# Shaping a nanobody against ribonuclease VapC

The target, bacterial ribonuclease VapC: MRVVFDTNVLVAALVFPGGQGEAALRRIIEERDELVLSRPILDELLGVLARKFSRDAEELAHVAVFLGELAITVRPGRRLKVLKDDPDNRVLECAVAGRAHAIVTGDRALLALGEFRGVRVVSLRDYLGV

The starting nanobody: EVKLVESGGGLVQPGGSLRLSCAASGFSFPLSDLAWYRQTPGKQRDLVADITPSGRTNYGDSVKGRFTISRDNTKNTVYLQMNSLKPEDTAVYYCTARRILSPGRGDGYYSWGQGTQVTVSS

Predicted structure:
Amino acid sequence: MRVVFDTNVLVAALVFPGGQGEAALRRIIEERDELVLSRPILDELLGVLARKFSRDAEELAHVAVFLGELAITVRPGRRLKVLKDDPDNRVLECAVAGRAHAIVTGDRALLALGEFRGVRVVSLRDYLGV
Amino acid sequence: EVKLVESGGGLVQPGGSLRLSCAASGFSFPLSDLAWYRQTPGKQRDLVADITPSGRTNYGDSVKGRFTISRDNTKNTVYLQMNSLKPEDTAVYYCTARRILSPGRGDGYYSWGQGTQVTVSS
């Protein structure tokens, strides 16, 4: 199925080995599911890695190339104002533009939606079936 | 601690085959580029083969068609199947990993094993 990972899921996958984030990304690498990505999500991820995890330009370029080769990149058309936290709206836009089946997130505001325009919102635990 | 352990080397006759294995731990193996290099004494290390997380492969010209790199993410292991071996393939073979992000301070992007000797002779 086609899935969107929010920024924190991607951070968990890339920064912290052996956890649920890595397990989720492995499903994409093993072609069990397809990752949908957008420029706003990628830009937020790279910003977090640079500012909060002190990653340099070479590391950021590696991440961008890796995700660009792994994911289906979409260009959302219209900005949404569904949630108060604007980065969460970027996740919804990506999911709609990519016709995703699910959004994988730990964010309570996103999870509280349950579903948005036919896109299910699920936790990492539920995505992995644990 | 990052650890890469090569095995499967040995003595083999020309035309023979060997399968090298490299067991990995201490880093995110599924997210890493993996490679085999080889080195003869007094020479630089040469790329033999590499494989990306998505399974895309690349081979040195001298081994194309004879060697096959593969990975098993469930076992955290990368393999090198070496067929039609020649005396020129005699070397120490090293497994290496290049991580998407460095695992911490003091560790680089690249990690290397200790190597396994392959000797091809009559």

The site on VapC is mostly helical. It mixes nonpolar residues, such as Leu14, Leu25, Ile29, Val63 and Phe66, with polar ones, such as Glu22, Arg26, Arg55, His62 and Glu69. Residues are numbered sequentially along each chain, not by an antibody scheme. All structures and binding outcomes here are computed, not measured in the lab.

## CDR2 and the surface around target Phe66

Problem 1. Does Ser54Val reduce predicted binding to the target?

Solution. No, it increases it. The binder's serine has no steady partner, whereas valine rests against target Phe66, Glu69 and Leu70. A small nonpolar branch probably helps by covering this largely greasy patch. The variant becomes the running best.

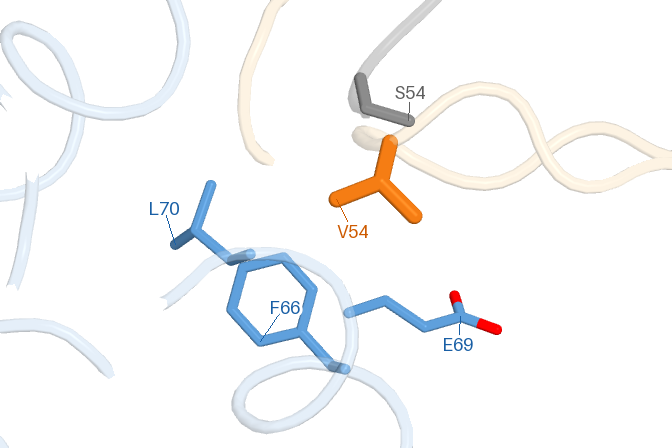
Ser54Val beside target Phe66, Glu69 and Leu70, with the old side chain gray, the new one orange and target residues blue. Throughout, dashed lines are the polar contacts of just the one model drawn; the discussion ignores those that don't recur across predictions.

## CDR1 and its neighbours

Problem 2. Would Leu31His with Leu101Trp help or hurt the modelled interaction?

Solution. Hurt, and badly. Binder Leu31 touches target Glu22, Leu25 and Ile29, while binder Leu101, in CDR3, lies among target Leu14, Leu49, Arg55 and Val63. With both replaced, the nanobody cannot be placed reliably. Rigid rings may fit poorly where the leucines sit, but neither change can be blamed alone.

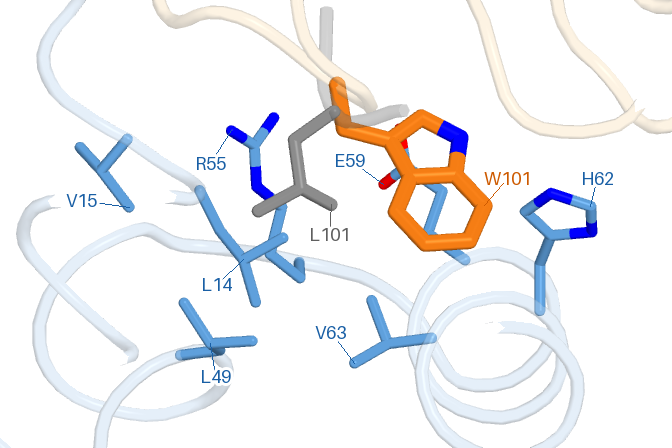
Leu101Trp among target residues including Leu14, Leu49, Arg55 and Val63.

Problem 3. Any binding penalty from Ser28His with Pro53Met?

Solution. Yes, a large one is predicted. In the running best, binder Ser28 hydrogen-bonds to target Glu22, and binder Pro53, in CDR2, leans on target Phe66. The variant yields no trustworthy arrangement, so contacts cannot explain the loss.

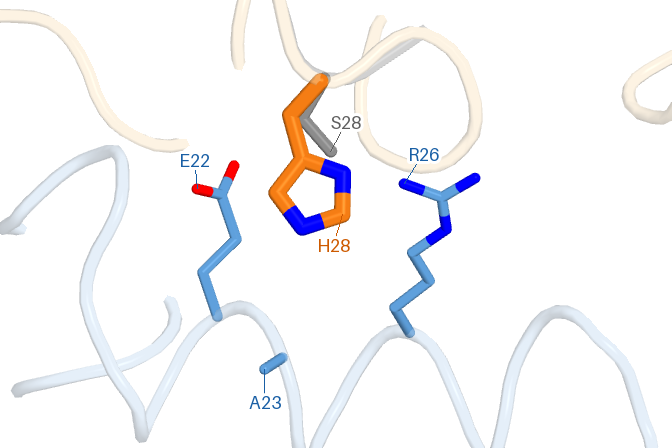
Ser28His near target Glu22, Ala23 and Arg26, with the variant laid onto the earlier design's pose.

Problem 4. We need a binder at least as good as the running best. Does Ser28Phe clear that bar?

Solution. No, it is predicted to fall short. The ring lies against target Glu22 and Arg26 but gives up serine's hydrogen bond. Hydrogen bonds from binder Asp33 to target His62 and from binder Arg99 to the backbone of target Leu14 also disappear. The added packing apparently does not repay these losses.

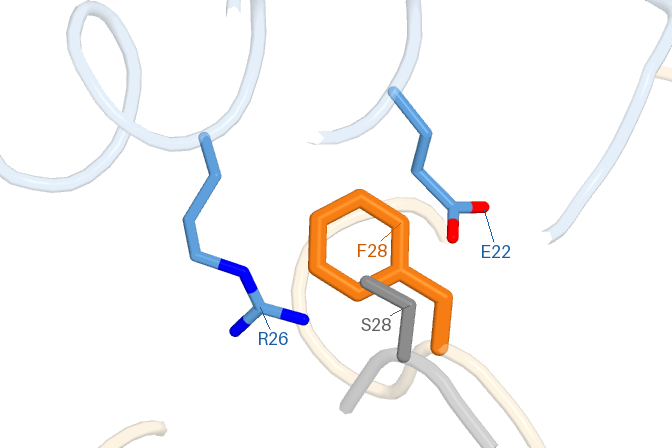
Ser28Phe beside target Glu22 and Arg26.

Problem 5. For predicted binding, is Pro30Ile an upgrade or a downgrade?

Solution. An upgrade. Proline touches only target Arg26, while isoleucine also reaches target Glu22 and Ile29, although binder Leu31 lets go of the latter. Charged side chains have nonpolar stems, and isoleucine plausibly benefits from covering them along with a hydrophobic neighbour. Ile30 joins Val54 in the running best.

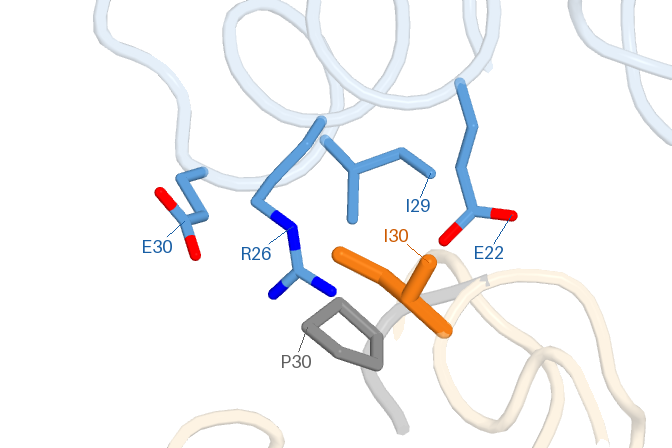
Pro30Ile with target Glu22, Arg26, Ile29 and Glu30.

Problem 6. Would the Ile30Gln variant bind less well than the running best?

Solution. Yes, far less well in the prediction. Glutamine keeps target Arg26 but loses target Glu22 and Ile29, suggesting that a polar amide suits this spot poorly. Elsewhere, binder Ile100 leaves target Val63, and a new salt bridge from binder Arg99 to target Glu22 does not rescue the design.

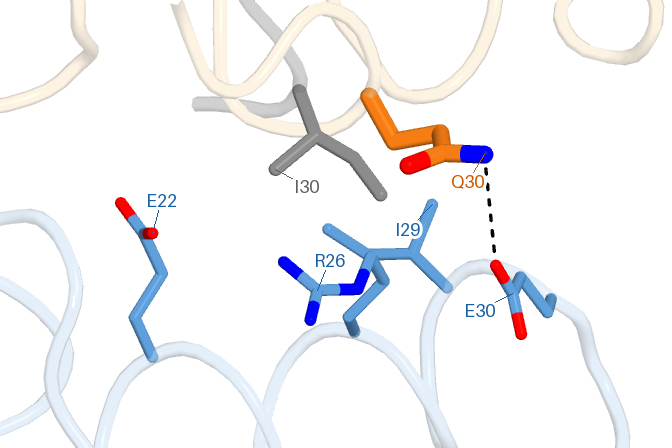
Ile30Gln with target Glu22, Arg26, Ile29 and Glu30.

## Where CDR2 and CDR3 meet the target

Problem 7. Does Pro53Tyr with Gly104Glu reduce predicted binding?

Solution. Yes, sharply. Tyrosine keeps proline's contact with target Phe66 and adds packing and a hydrogen bond to target His62, but binder Asp33 loses its own bond to that histidine. In CDR3, glycine's backbone hydrogen bond to target Arg55 goes, and glutamate finds no lasting partner. Either change, or both, could be responsible.

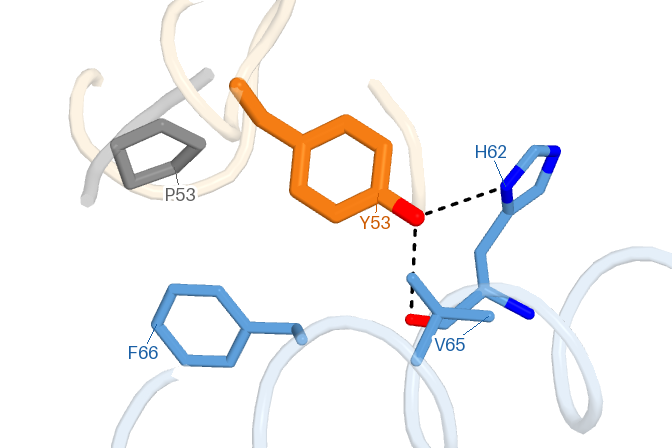
Pro53Tyr beside target His62, Val65 and Phe66.

Problem 8. Would Pro53Tyr with Arg98Ser help or hurt the interaction?

Solution. It is predicted to hurt greatly. The pair removes the proline next to target Phe66 and a CDR3 arginine that lies against target His62, and no dependable complex emerges. Every variant replacing binder Pro53 so far fares badly, which casts suspicion on that step, but each carries a second change.

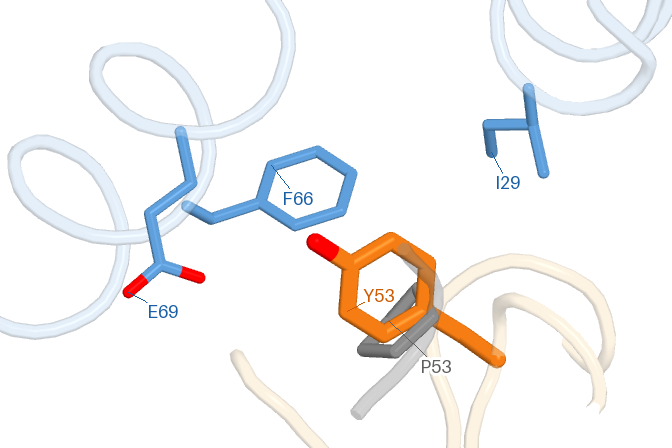
Pro53Tyr with target Ile29, Phe66 and Glu69.

## The target helix from Glu22 to Ile29

Problem 9. Any predicted binding penalty from Ile30Val?

Solution. None to speak of, and no bonus either. The shorter valine loses target Glu22 but holds target Arg26 and Ile29, and the backbone of binder Asn73 gains a hydrogen bond to that arginine. Reaching target Ile29 may be what sets both branched residues apart from proline and glutamine. The running best keeps Ile30.

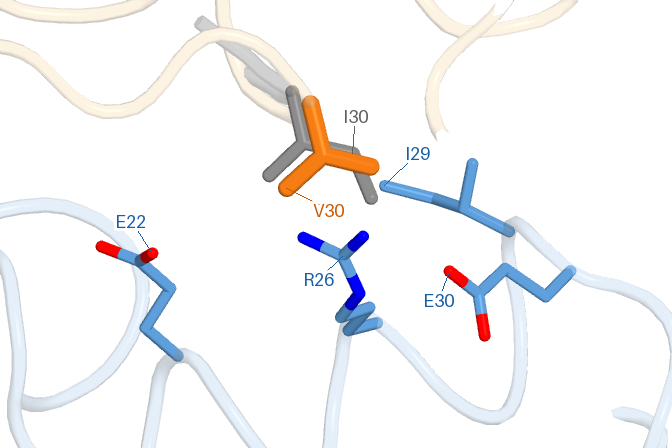
Ile30Val with target Glu22, Arg26, Ile29 and Glu30.

Problem 10. The bar is still the running best. Does Ser28Asn clear it?

Solution. No, its predicted binding falls far short. Asparagine preserves the hydrogen bond to target Glu22 and packs against it too, while binder Ser102 gains hydrogen bonds to target Glu59. These contacts do not account for the drop.

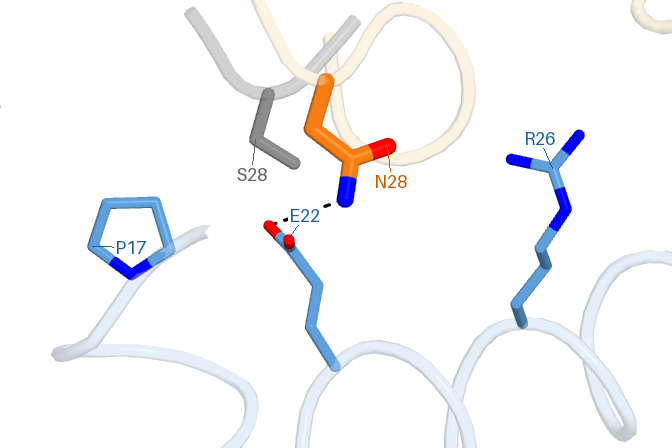
Ser28Asn near target Pro17, Glu22 and Arg26.

## Along CDR3

Problem 11. For modelled binding, is Tyr109Gln an upgrade or a downgrade?

Solution. Neither; it is a sideways move. Tyrosine only grazes target Glu59, and glutamine has no steady contact, so little seems to be at stake here. The change is not carried forward.

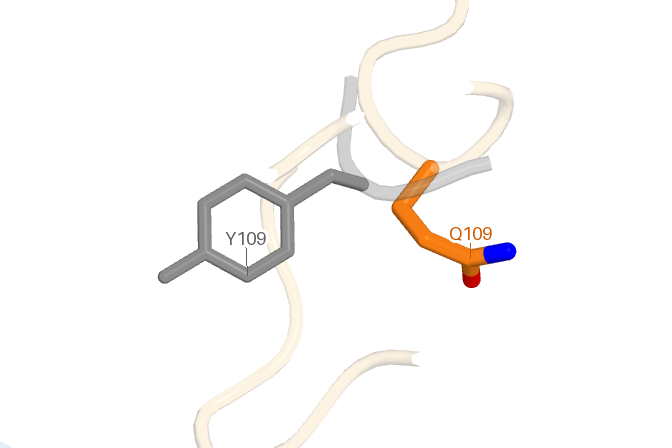
Tyr109Gln, with the old binder laid onto the new pose and no target residue close enough to draw.

Problem 12. Would the Ile100Leu variant bind less well than the running best?

Solution. Yes, it is expected to. Both isomers touch target His62, Val63 and Phe66, but the surroundings shift. Binder Arg98, Leu101 and Ser102 gain contacts, while binder Asp33 loses its bond to target His62 and binder Leu31 leaves target Leu25. Moving the side chain's branch point may alter how the loops settle.

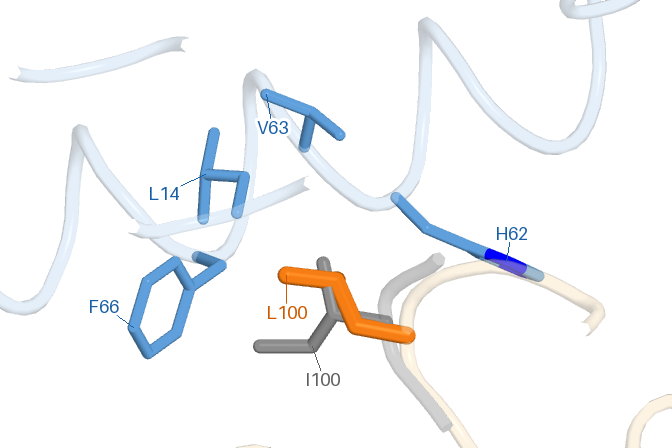
Ile100Leu among target Leu14, His62, Val63 and Phe66.

## The target's Pro17 loop and the helices of the site

Problem 13. Does Ser28Glu with Gly104Glu reduce predicted binding?

Solution. No, it increases it. Binder Glu28 trades serine's hydrogen bond for packing against target Pro17 and Glu22, despite the latter's like charge. Binder Glu104 gives up glycine's bond to target Arg55, but forms a backbone-to-backbone hydrogen bond with target Val15 and rests on target Phe16. Binder Ser102 also gains bonds to target Glu59.

A closer fit to the target loop may outweigh the repulsion, though neither change is tested alone. Both enter the running best.

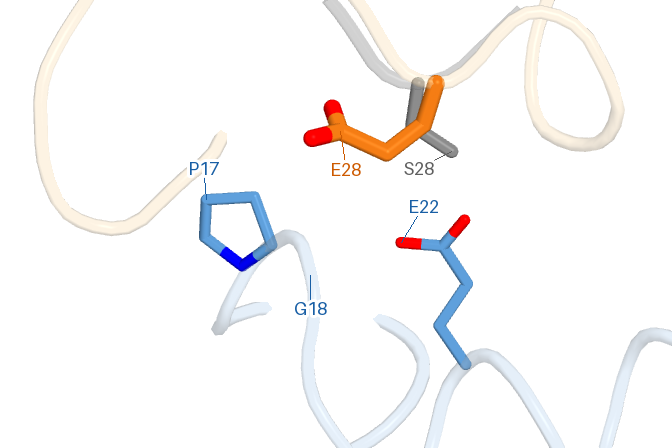
Ser28Glu beside target Pro17, Gly18 and Glu22.

Problem 14. Would Val54Tyr with Ser102His help or hurt the computed interaction?

Solution. Hurt, by a wide margin. Tyrosine retains target Phe66 and Glu69 but loses target Leu70. Histidine keeps the backbone bonds to target Arg55 and Glu59 but lacks serine's side-chain bond to the latter. Extra bulk may be the trouble, though this round cannot say at which position.

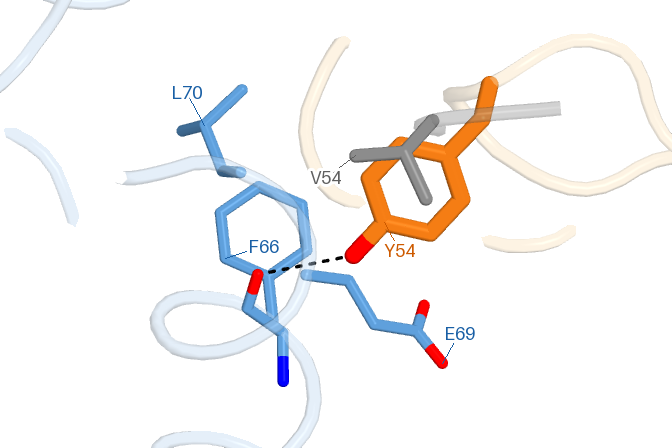
Val54Tyr beside target Phe66, Glu69 and Leu70.

Problem 15. Any binding penalty from Glu28Ile?

Solution. Yes, a heavy one is predicted. Isoleucine still touches target Pro17 and Glu22, and it removes the pairing of like charges, so local contacts offer no explanation. Farther away, binder Asp33 and Ile100 both lose hydrogen bonds to target His62, hinting that the nanobody sits differently.

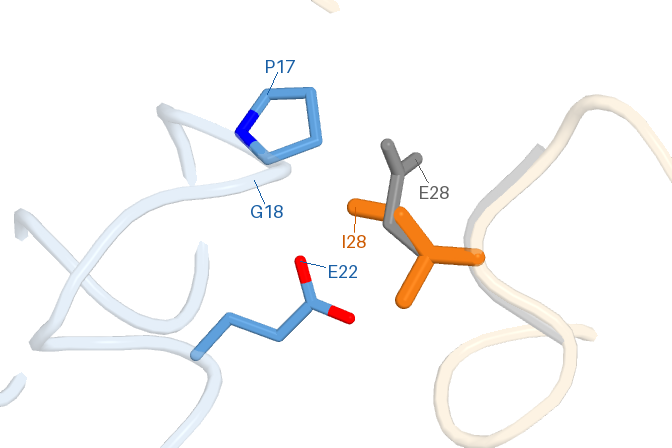
Glu28Ile beside target Pro17, Gly18 and Glu22.

Problem 16. We want to match the running best or surpass it. Does Pro103Ala manage that?

Solution. No, it falls short in the prediction. Binder Pro103 nestles against target Pro17, whereas alanine has no stable contact. Its neighbours suffer too: binder Ser102 loses its bonds to target Glu59, and binder Glu104 its bond to target Val15. Proline's ring probably holds this stretch of CDR3 in shape, and the running best retains it.

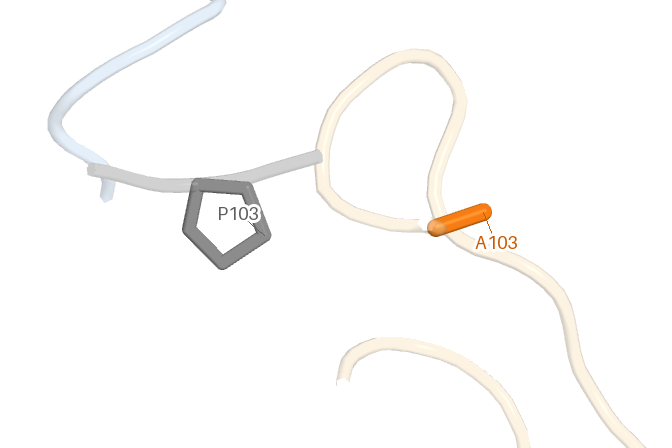
Pro103Ala, with the old binder laid onto the new pose and no target residue near enough to draw.

## The whole interface

The best design overall is that of round 13, carrying Ser28Glu, Pro30Ile, Ser54Val and Gly104Glu. Its predicted binding is far better than the starting nanobody's, and its interface is modelled with confidence.

Its sequence: EVKLVESGGGLVQPGGSLRLSCAASGFEFILSDLAWYRQTPGKQRDLVADITPVGRTNYGDSVKGRFTISRDNTKNTVYLQMNSLKPEDTAVYYCTARRILSPERGDGYYSWGQGTQVTVSS

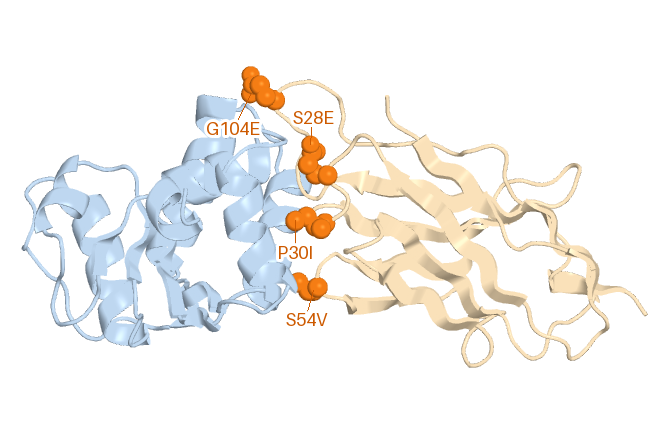
The final complex, with the target pale blue, the binder pale orange and side chains that differ from the start as orange spheres.

So what does VapC want from a binder? The predictions favor aliphatic side chains of the proper shape: isoleucine or valine at binder position 30 against target Arg26 and Ile29, valine at 54 against target Phe66 and Leu70, and isoleucine over leucine at 100. Binder Leu31, Pro53 and Leu101 extend this nonpolar surface, although the case for keeping them rests on paired changes.

Around it, the favored design has binder Pro103 against target Pro17, the binder's Glu28 and Glu104 as a pair, and binder Ser102 bonded to target Glu59. Salt bridges link binder Arg56 to target Glu69 and binder Arg98 to target Glu58. The hydrogen bond from binder Asp33 to target His62 looks worth protecting, since it vanishes in several poorer variants.

On the binder, the predictions disfavor phenylalanine, asparagine or isoleucine at 28, glutamine at 30 and alanine at 103. Less certainly, they warn against bulkier residues at 31, 53, 54, 101 and 102. Judge each change across the whole interface, because a contact gained in one loop can come with losses in another.